The target was a PPOX class F420-dependent oxidoreductase from Actinomycetes. Its site was a largely helical stretch rich in leucine and arginine, with an adjoining loop. The binder was an antibody Fv, numbered here sequentially along each chain.

Target sequence: MANDGTTGGTGSTLDRLSAGSYLLVTTYRRDGSAVPTPVWVVRDGDALGVWTVADSGKVKRIRNRADVQVAPCDVRGGRKGDDVPGTAELLDPAATEHYRALLARKYGLLGRLTLLGSRLRRGRQGTVGIRITLREGSASG

Starting design: VH: QVQLQESGPGLVKPSQTLSLTCSFSGFSLSDSYAMYGWIRQPSGKGLEWLAYIDYEDVKFYNPSLKSRLTISKDTSKNQVSLKITSVTAADTAVYFCARVAELYTDYWGQGTLVTVSS VL: DIQMTQSTSSLSASVGDRVTITCRASQRNINTLAWYQQKPGKAVKLLIYYADNLASGVPSRFSGSGSGTDYTLTISSLQQEDFATYFCQQISPNHVTFGQGTKLEIK

Co-folded model of the target and the binder:
């Protein structure tokens, strides 16, 4: 809480949100109802990176409404901290490939097996990277 | 039909290098998006993972054994091999060849016993 | 790294019994958990993947479940061919870990 709304606070917030393995990404249906989904997270410079199935509900929801909430979580989505508002962007194939490399680096054997299985089952174009930029706190407005 | 067949020396003297080969049939190592490797089981004990190698030759080793293990792949022979250096009696086990896909081992060989004895 | 513990090393049962075999993880919420069947002289066989998904060709009397740190393999009506050793497995970023196995014996 003390770090929200400052430039140093944004970097510290990104560190906390990407320190663990899972990020709870909340997307929204057209009626405004929230859909929280736990996903693997990587750090992408001044943003968070997510890799997911291209033909999924979360991707469809992001196409319709790009604002999201993110929180650190366990593998089942149990929150380990407060939600932080963000804006989600679906990435092109080259940027998605960069996220695959980040995942392989962060998650070792488990990451490599997951990427290989996904490639076999879905091909490279069956998954997409999502870049999540945190929105400024109330002080930046 | 997918088959995995282990080949090993049976008996190895302490301090020598143990070499194992797994021959695969029913698919090609060059066409697969799986990992291949080795798991061992000492008599009456649990299973211990040793190493995996994938179709692009990315390798993963059990950290506690990494300094003694070398895994390799020969796609022209459709074979995966493991070497374990400086063996002791603790390396006596049944050695299984394995194929891993989608976070589980979908094919296992029948195993080959290797005894380390002076 | 995650440790997998099967506290029961052997279990006696009769044909027709409902049998439950337990695997305990040192950390909560393992989504990579698999169950295998091992018989002497036969290749190890995958039964359950991702904790509760039945592998192709495995009889429906087998099922898996898990909550928190505890995961179970259940055989709803034991058959003669089900006497074997059963073990669990998980995959972590730098290691593959197996339970030590539970031998299911005929009573």
């Amino acid at each position: 809480m003390a770090n929200d709304g400052t430039t140093g606070g944004t970097g510290s917030t990104l560190d906390r949100l990407s320190a663990g393995s899972y990020l709870l990404v909340t997307t929204y249906r057209r009626d405004g109802s929230a859909v929280p989904t736990p996903v693997w997270v990587v750090r992408d410079g001044d943003a968070l990176g997510v890799w997911t199935v291209a033909d999924s509900g979360k991707v469809k929801r992001i196409r319709n409404r790009a604002d999201v909430q993110v929180a650190p979580c366990d593998v089942r989505g149990g929150r380990k901290g407060d939600d932080v508002p963000g804006t989600a962007e679906l990435l092109d194939p080259a940027a998605t490939e960069h996220y695959r490399a980040l995942l392989a680096r962060k998650y070792g054997l488990l990451g490599r097996l997951t990427l290989l299985g996904s490639r076999l089952r879905r091909g490279r174009q069956g998954t997409v990277g999502i870049r999540i930029t945190l929105r400024e706190g109330s002080a930046s407005g | 039909q997918v088959q995995l067949q282990e080949s090993g020396p049976g008996l190895v003297k302490p301090s020598q290098t143990l070499s194992l080969t797994c021959s695969f049939s029913g698919f090609s190592l060059s066409d697969s998006y799986a990992m291949y490797g080795w798991i061992r089981q000492p008599s009456g004990k649990g299973l211990e993972w040793l190493a995996y190698i994938d179709y692009e030759d990315v390798k993963f080793y059990n950290p506690s054994l990494k300094s003694r293990l070398t895994i390799s792949k020969d796609t022209s022979k459709n074979q995966v091999s493991l070497k374990i250096t400086s063996v002791t009696a603790a390396d006596t086990a049944v050695y299984f060849c394995a194929r891993v896909a989608e976070l589980y081992t979908d094919y296992w060989g029948q195993g080959t016993l290797v005894t380390v004895s002076s | 790294d995650i440790q997998m513990t099967q506290s029961t090393s052997s279990l006696s049962a009769s044909v027709g019994d409902r049998v439950t075999i337990t695997c305990r993880a040192s950390q909560r919420n393992i989504n990579t958990l698999a169950w295998y069947q091992q018989k002497p002289g036969k290749a190890v066989k995958l039964l359950i993947y991702y904790a509760d998904n039945l592998a192709s060709g495995v009889p429906s009397r087998f099922s898996g479940s898990g909550s928190g740190t505890d995961y179970t393999l259940t055989i709803s009506s034991l058959q003669q061919e089900d006497f074997a050793t059963y073990f669990c497995q998980q995959i972590s970023p730098n290691h593959v870990t197996f339970g030590q196995g539970t031998k299911l014996e005929i009573k």

Every structure was computed, and every statement about binding rests on a prediction, not a measurement.

The first design carried heavy-chain Met35Gln, which greatly diminished predicted binding. In the starting design, this CDR-H1 methionine lay against target Leu109, Arg112, Leu113 and Leu116. The variant could not be placed reliably, so its contacts were unknown. Glutamine is similar in size to methionine, but its polar amide was probably ill suited to a cluster of leucines.

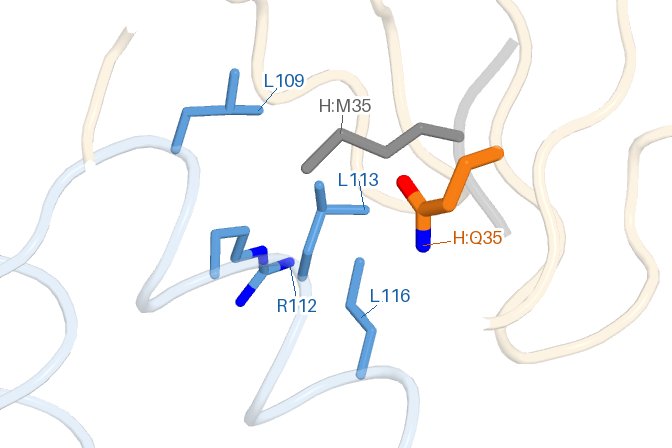
Heavy-chain Met35Gln is overlaid on the earlier pose, with the old side chain gray, the new one orange, and target Leu109, Arg112, Leu113 and Leu116 blue. Here and below, any dashes link polar atoms that lie close in one sampled model; the discussion ignores those that don't recur across predictions.

Against the starting design, heavy-chain Met35Leu + light-chain His95Phe was predicted to give a poorer binder. Leucine kept only the contact with target Leu113. In CDR-L3, histidine had grazed target Leu109, whereas phenylalanine found no consistent partner. A branched leucine may lack methionine's reach, although the effects of the two changes could not be separated.

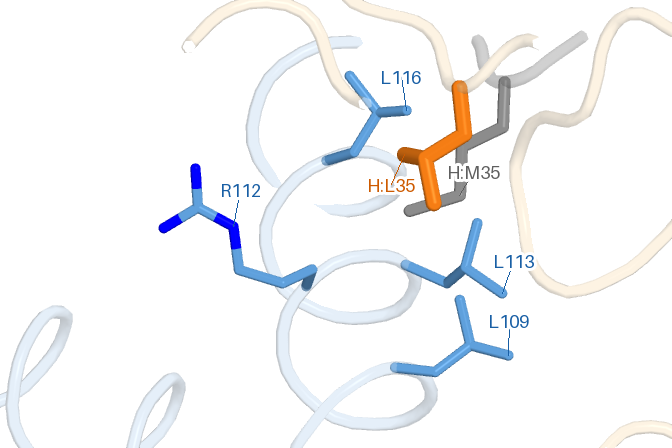
Heavy-chain Met35Leu is shown with target Leu109, Arg112, Leu113 and Leu116.

Between the starting design and heavy-chain Tyr33Trp + Asp54Trp, the better predicted binder was the starting design. Tryptophan at position 33 in CDR-H1 met target Arg119 and Leu120, as tyrosine had. At position 54 in CDR-H2, a salt bridge to target Arg112 gave way to packing against Arg112 and Leu116, and neighboring heavy-chain Tyr55 lost its contacts. Both the missing charge and the added bulk may have contributed.

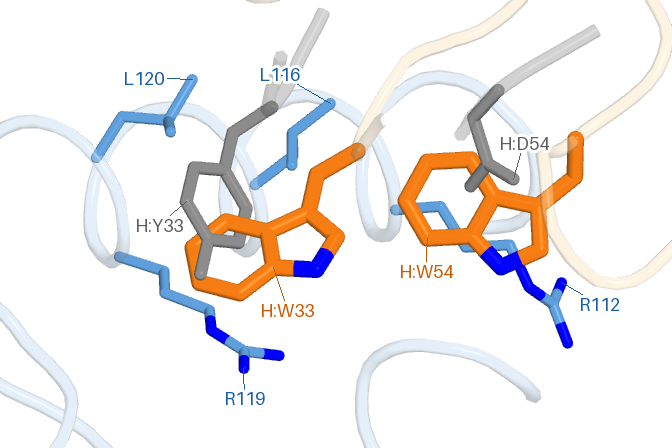
Heavy-chain Tyr33Trp + Asp54Trp is shown with target Arg112, Leu116, Arg119 and Leu120.

Light-chain Ile91Val was examined next, and it weakened predicted binding. Either side chain at this CDR-L3 position touched target Leu109, Leu110 and Leu113, but valine, one carbon smaller, may have filled the space less snugly. Elsewhere, the hydrogen bond from heavy-chain Tyr55 to target Arg119 disappeared.

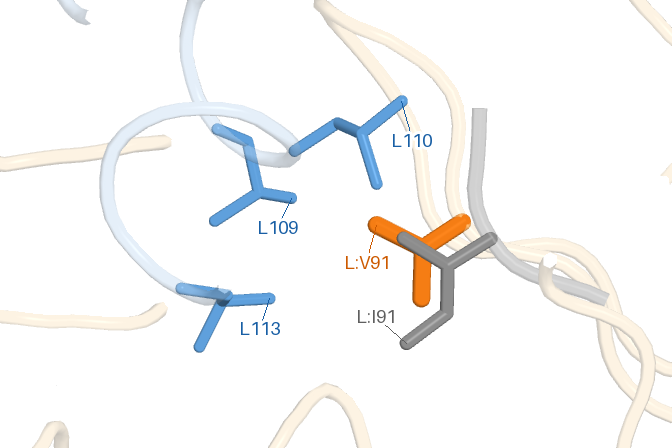
Light-chain Ile91Val is shown with target Leu109, Leu110 and Leu113.

Relative to the starting design, heavy-chain Glu102Asp was predicted to make a better binder, and it became the best design so far. Like glutamate, the CDR-H3 aspartate rested against target Gly117 and formed a salt bridge with Arg121. Heavy-chain Val58 gained contact with target Arg112, while heavy-chain Tyr33 lost target Leu120 and heavy-chain Tyr55 lost its hydrogen bond. These contacts did not readily explain the gain, though a shorter side chain may give up less freedom in forming the same salt bridge.

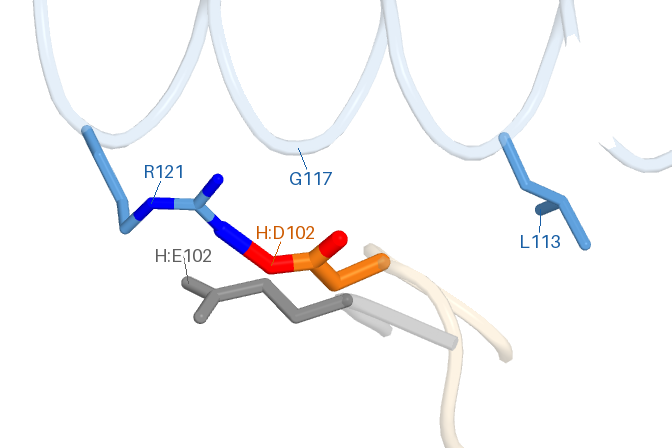
Heavy-chain Glu102Asp is shown with target Leu113, Gly117 and Arg121.

Between the best design so far and its light-chain Ile30Gly + Ile91Val variant, the prediction clearly favored neither. Position 30 in CDR-L1 had made no lasting contact, and as glycine it only brushed target Tyr22 and Val75. Valine kept the same leucine partners as isoleucine. The glycine may have offset a cost of the valine, but it was never tested alone, and neither change was kept.

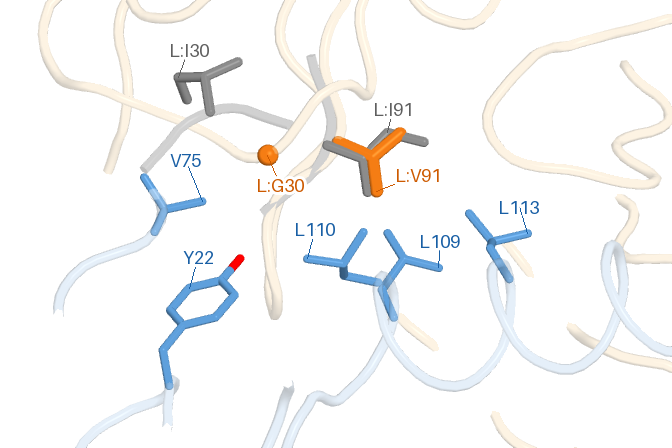
Light-chain Ile30Gly + Ile91Val is shown with target Tyr22, Val75, Leu109, Leu110 and Leu113.

The next design, heavy-chain Phe60Gln + light-chain Asn29Trp, sharply reduced predicted binding. The CDR-H2 phenylalanine had covered target Gly108, Leu109 and Arg112, whereas glutamine reached only Leu109. The CDR-L1 asparagine had touched target Val75 and hydrogen-bonded to its backbone. Tryptophan instead met target Leu110, which lost contact with heavy-chain Leu103. Removing either the aromatic cover or the link to the loop could have been costly.

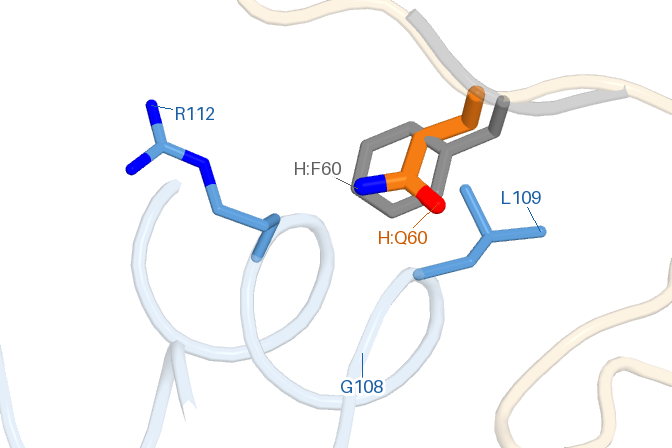
Heavy-chain Phe60Gln is shown with target Gly108, Leu109 and Arg112.

Against the best design so far, heavy-chain Phe60Tyr + light-chain Ile91Val was predicted to leave binding about the same, and it was not adopted. Tyrosine kept a ring against target Leu109 and Arg112 but lost Gly108, while valine again met the same leucines. Such a tie can reflect either neutral changes or opposing ones.

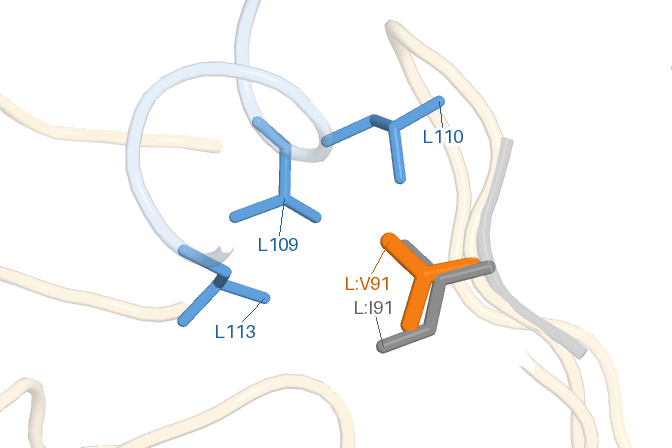
Light-chain Ile91Val is shown beside target Leu109, Leu110 and Leu113.

Of the best design so far and its light-chain Ile91Met variant, the former was expected to bind better. Methionine held target Leu113 but lost Leu109 and Leu110. Light-chain Pro93 gained a backbone hydrogen bond to target Leu110, apparently too little to compensate. The compact, branched isoleucine seemed to fit these leucines better than a long, flexible chain.

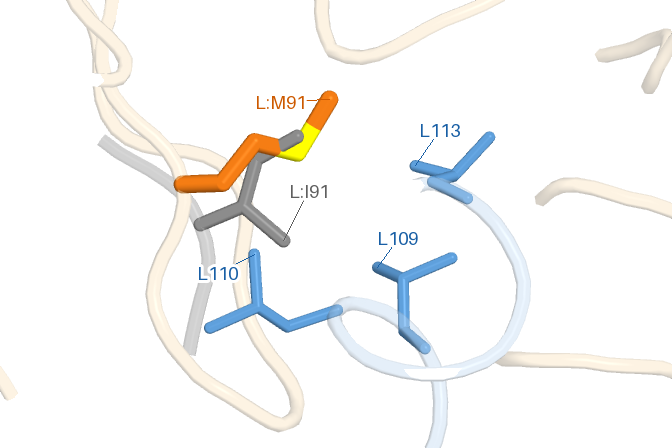
Light-chain Ile91Met is shown with target Leu109, Leu110 and Leu113.

Heavy-chain Phe60Tyr + Tyr104Arg was then examined, and it enhanced predicted binding. Both changes joined Glu102Asp in the best design so far. Tyrosine at position 60 covered target Gly108, Leu109 and Arg112, as phenylalanine had, and neither residue at position 104 in CDR-H3 engaged the target consistently. Heavy-chain Tyr33 regained target Leu120, and heavy-chain Tyr55 replaced it as the hydrogen-bond partner of target Arg119. Heavy-chain Val58 and Asp102 lost their packing against target Arg112 and Gly117, respectively. The benefit may have been indirect, and it could not be assigned to either change alone.

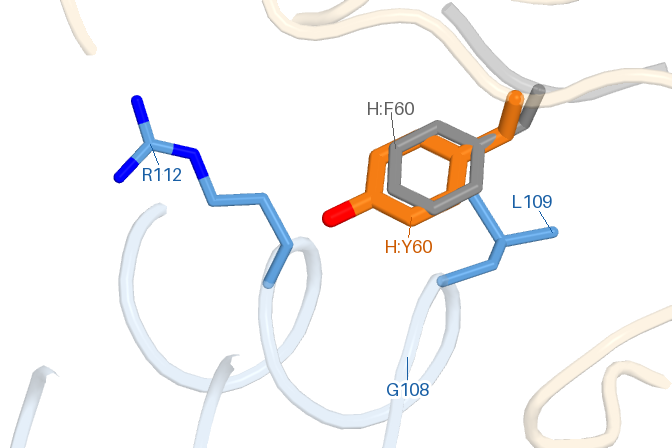
Heavy-chain Phe60Tyr is shown with target Gly108, Leu109 and Arg112.

Compared with this new best design, heavy-chain Tyr33Asp + light-chain Thr32Asn was predicted to bind less well. Aspartate still touched target Leu120, and asparagine in CDR-L1 skimmed target Leu110 just as threonine had. The unchanged partners offered no clear explanation.

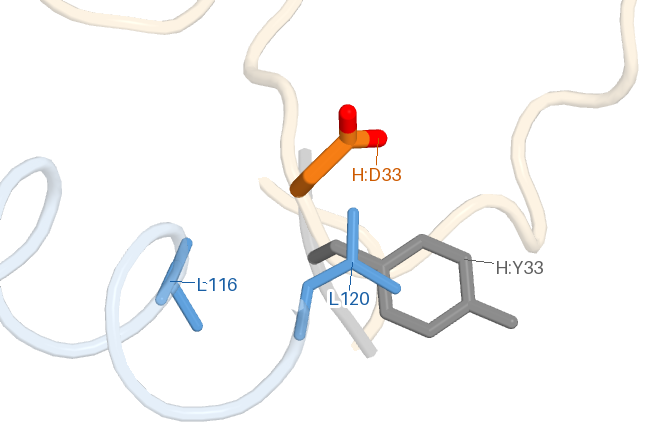
Heavy-chain Tyr33Asp is shown with target Leu116 and Leu120.

When light-chain Ile91Val alone was set against the best design so far, the variant was the poorer predicted binder. Valine kept target Leu109 and Leu110 but no longer reached Leu113, and light-chain Asn29 lost its packing against target Val75. This suggested that valine was too small here, and that partner changes had masked its cost in the earlier ties.

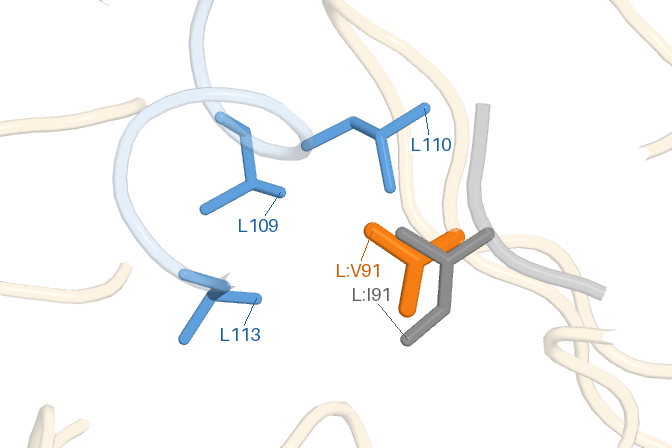
Light-chain Ile91Val is drawn with target Leu109, Leu110 and Leu113.

Heavy-chain Tyr33Asp was examined by itself, and it diminished predicted binding. The aspartate stayed in contact with target Leu120 and even added a salt bridge to Arg119. A carboxylate must shed water to pair with arginine, and the new bridge probably did not repay the loss of tyrosine's broad ring.

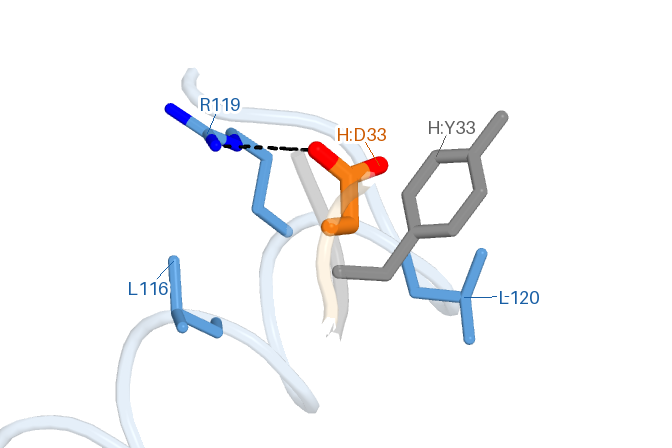
Heavy-chain Tyr33Asp is shown with target Leu116, Arg119 and Leu120.

Against the best design so far, heavy-chain Tyr33Glu + Tyr52Met was predicted to give a far poorer binder. Glutamate left target Leu120 to lie along Arg119 and form a salt bridge with it. Methionine in CDR-H2 touched target Leu109, as tyrosine had, while heavy-chain Met35 lost target Leu116. Removing both rings may have loosened the packing, though the share of each was unknown.

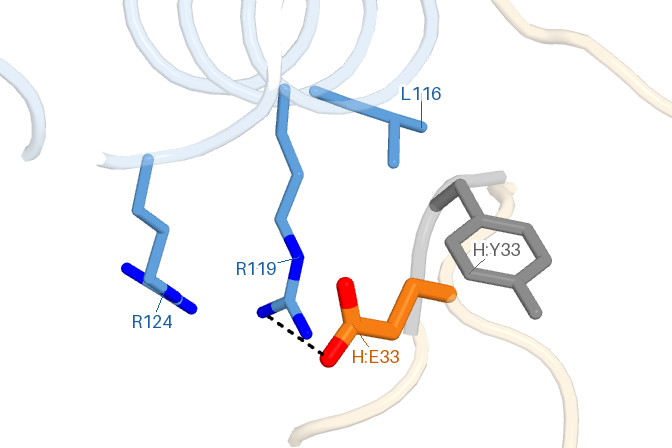
Heavy-chain Tyr33Glu is shown with target Leu116, Arg119 and Arg124, with the earlier binder overlaid on the new pose.

Between the best design so far and heavy-chain Tyr33Asp + light-chain His95Ser, the prediction favored the existing design. Aspartate retained target Leu120, and serine, like histidine, made only glancing contact with target Leu109. Since Tyr33Asp had been unfavorable alone, it may have been enough to explain the result.

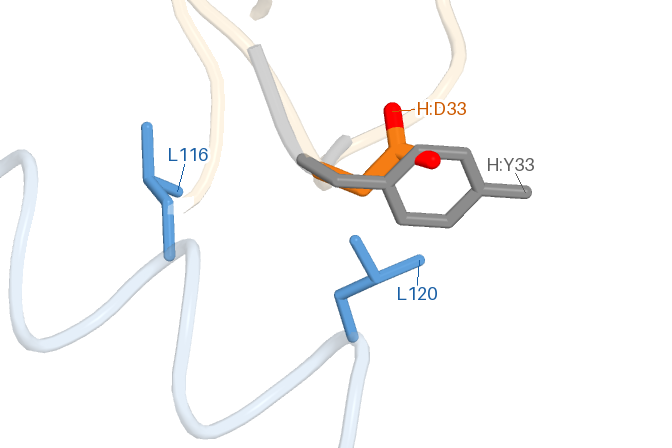
Heavy-chain Tyr33Asp is drawn beside target Leu116 and Leu120.

The best design overall carried heavy-chain Phe60Tyr + Glu102Asp + Tyr104Arg and an unchanged light chain. It was predicted to bind far better than the starting design, with moderate confidence in the modelled interface.

Final design: VH: QVQLQESGPGLVKPSQTLSLTCSFSGFSLSDSYAMYGWIRQPSGKGLEWLAYIDYEDVKYYNPSLKSRLTISKDTSKNQVSLKITSVTAADTAVYFCARVADLRTDYWGQGTLVTVSS VL: DIQMTQSTSSLSASVGDRVTITCRASQRNINTLAWYQQKPGKAVKLLIYYADNLASGVPSRFSGSGSGTDYTLTISSLQQEDFATYFCQQISPNHVTFGQGTKLEIK

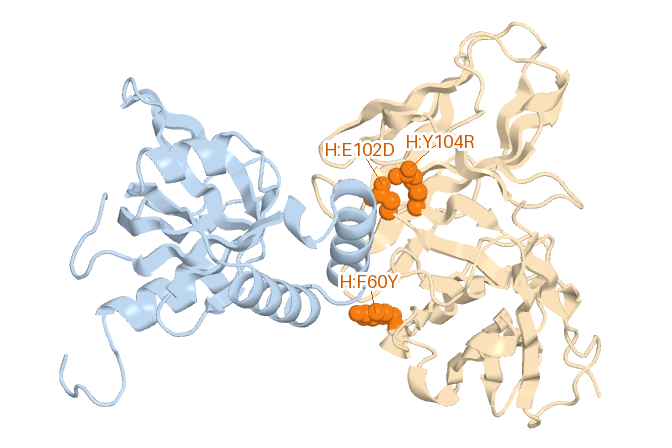
The whole final complex is shown with the target pale blue, the binder pale orange, and the side chains that differ from the start as orange spheres.

For this target, the predictions favored close hydrophobic packing on the leucines, bordered by acidic partners for the arginines. Heavy-chain Met35 and light-chain Ile91 fitted target Leu109 and Leu113, supported around the leucine patch by heavy-chain Trp49, Tyr52, Val100 and Leu103. Heavy-chain Asp54 and Glu56 paired with target Arg112, and aspartate was preferred to glutamate at heavy-chain 102, opposite target Arg121. The favored design also had tyrosine at heavy-chain 33, an aromatic ring at heavy-chain 60 and asparagine at light-chain 29, beside the target loop. Heavy-chain Tyr60 and Arg104 were supported only as a pair.

The predictions argued against polar residues facing the leucines, a smaller or unbranched residue at light-chain 91, and an acid at heavy-chain 33, even when it gained a salt bridge. Tryptophan at heavy-chain 33 and 54 or light-chain 29 also appeared only in disfavored designs, although none of those changes was tested alone.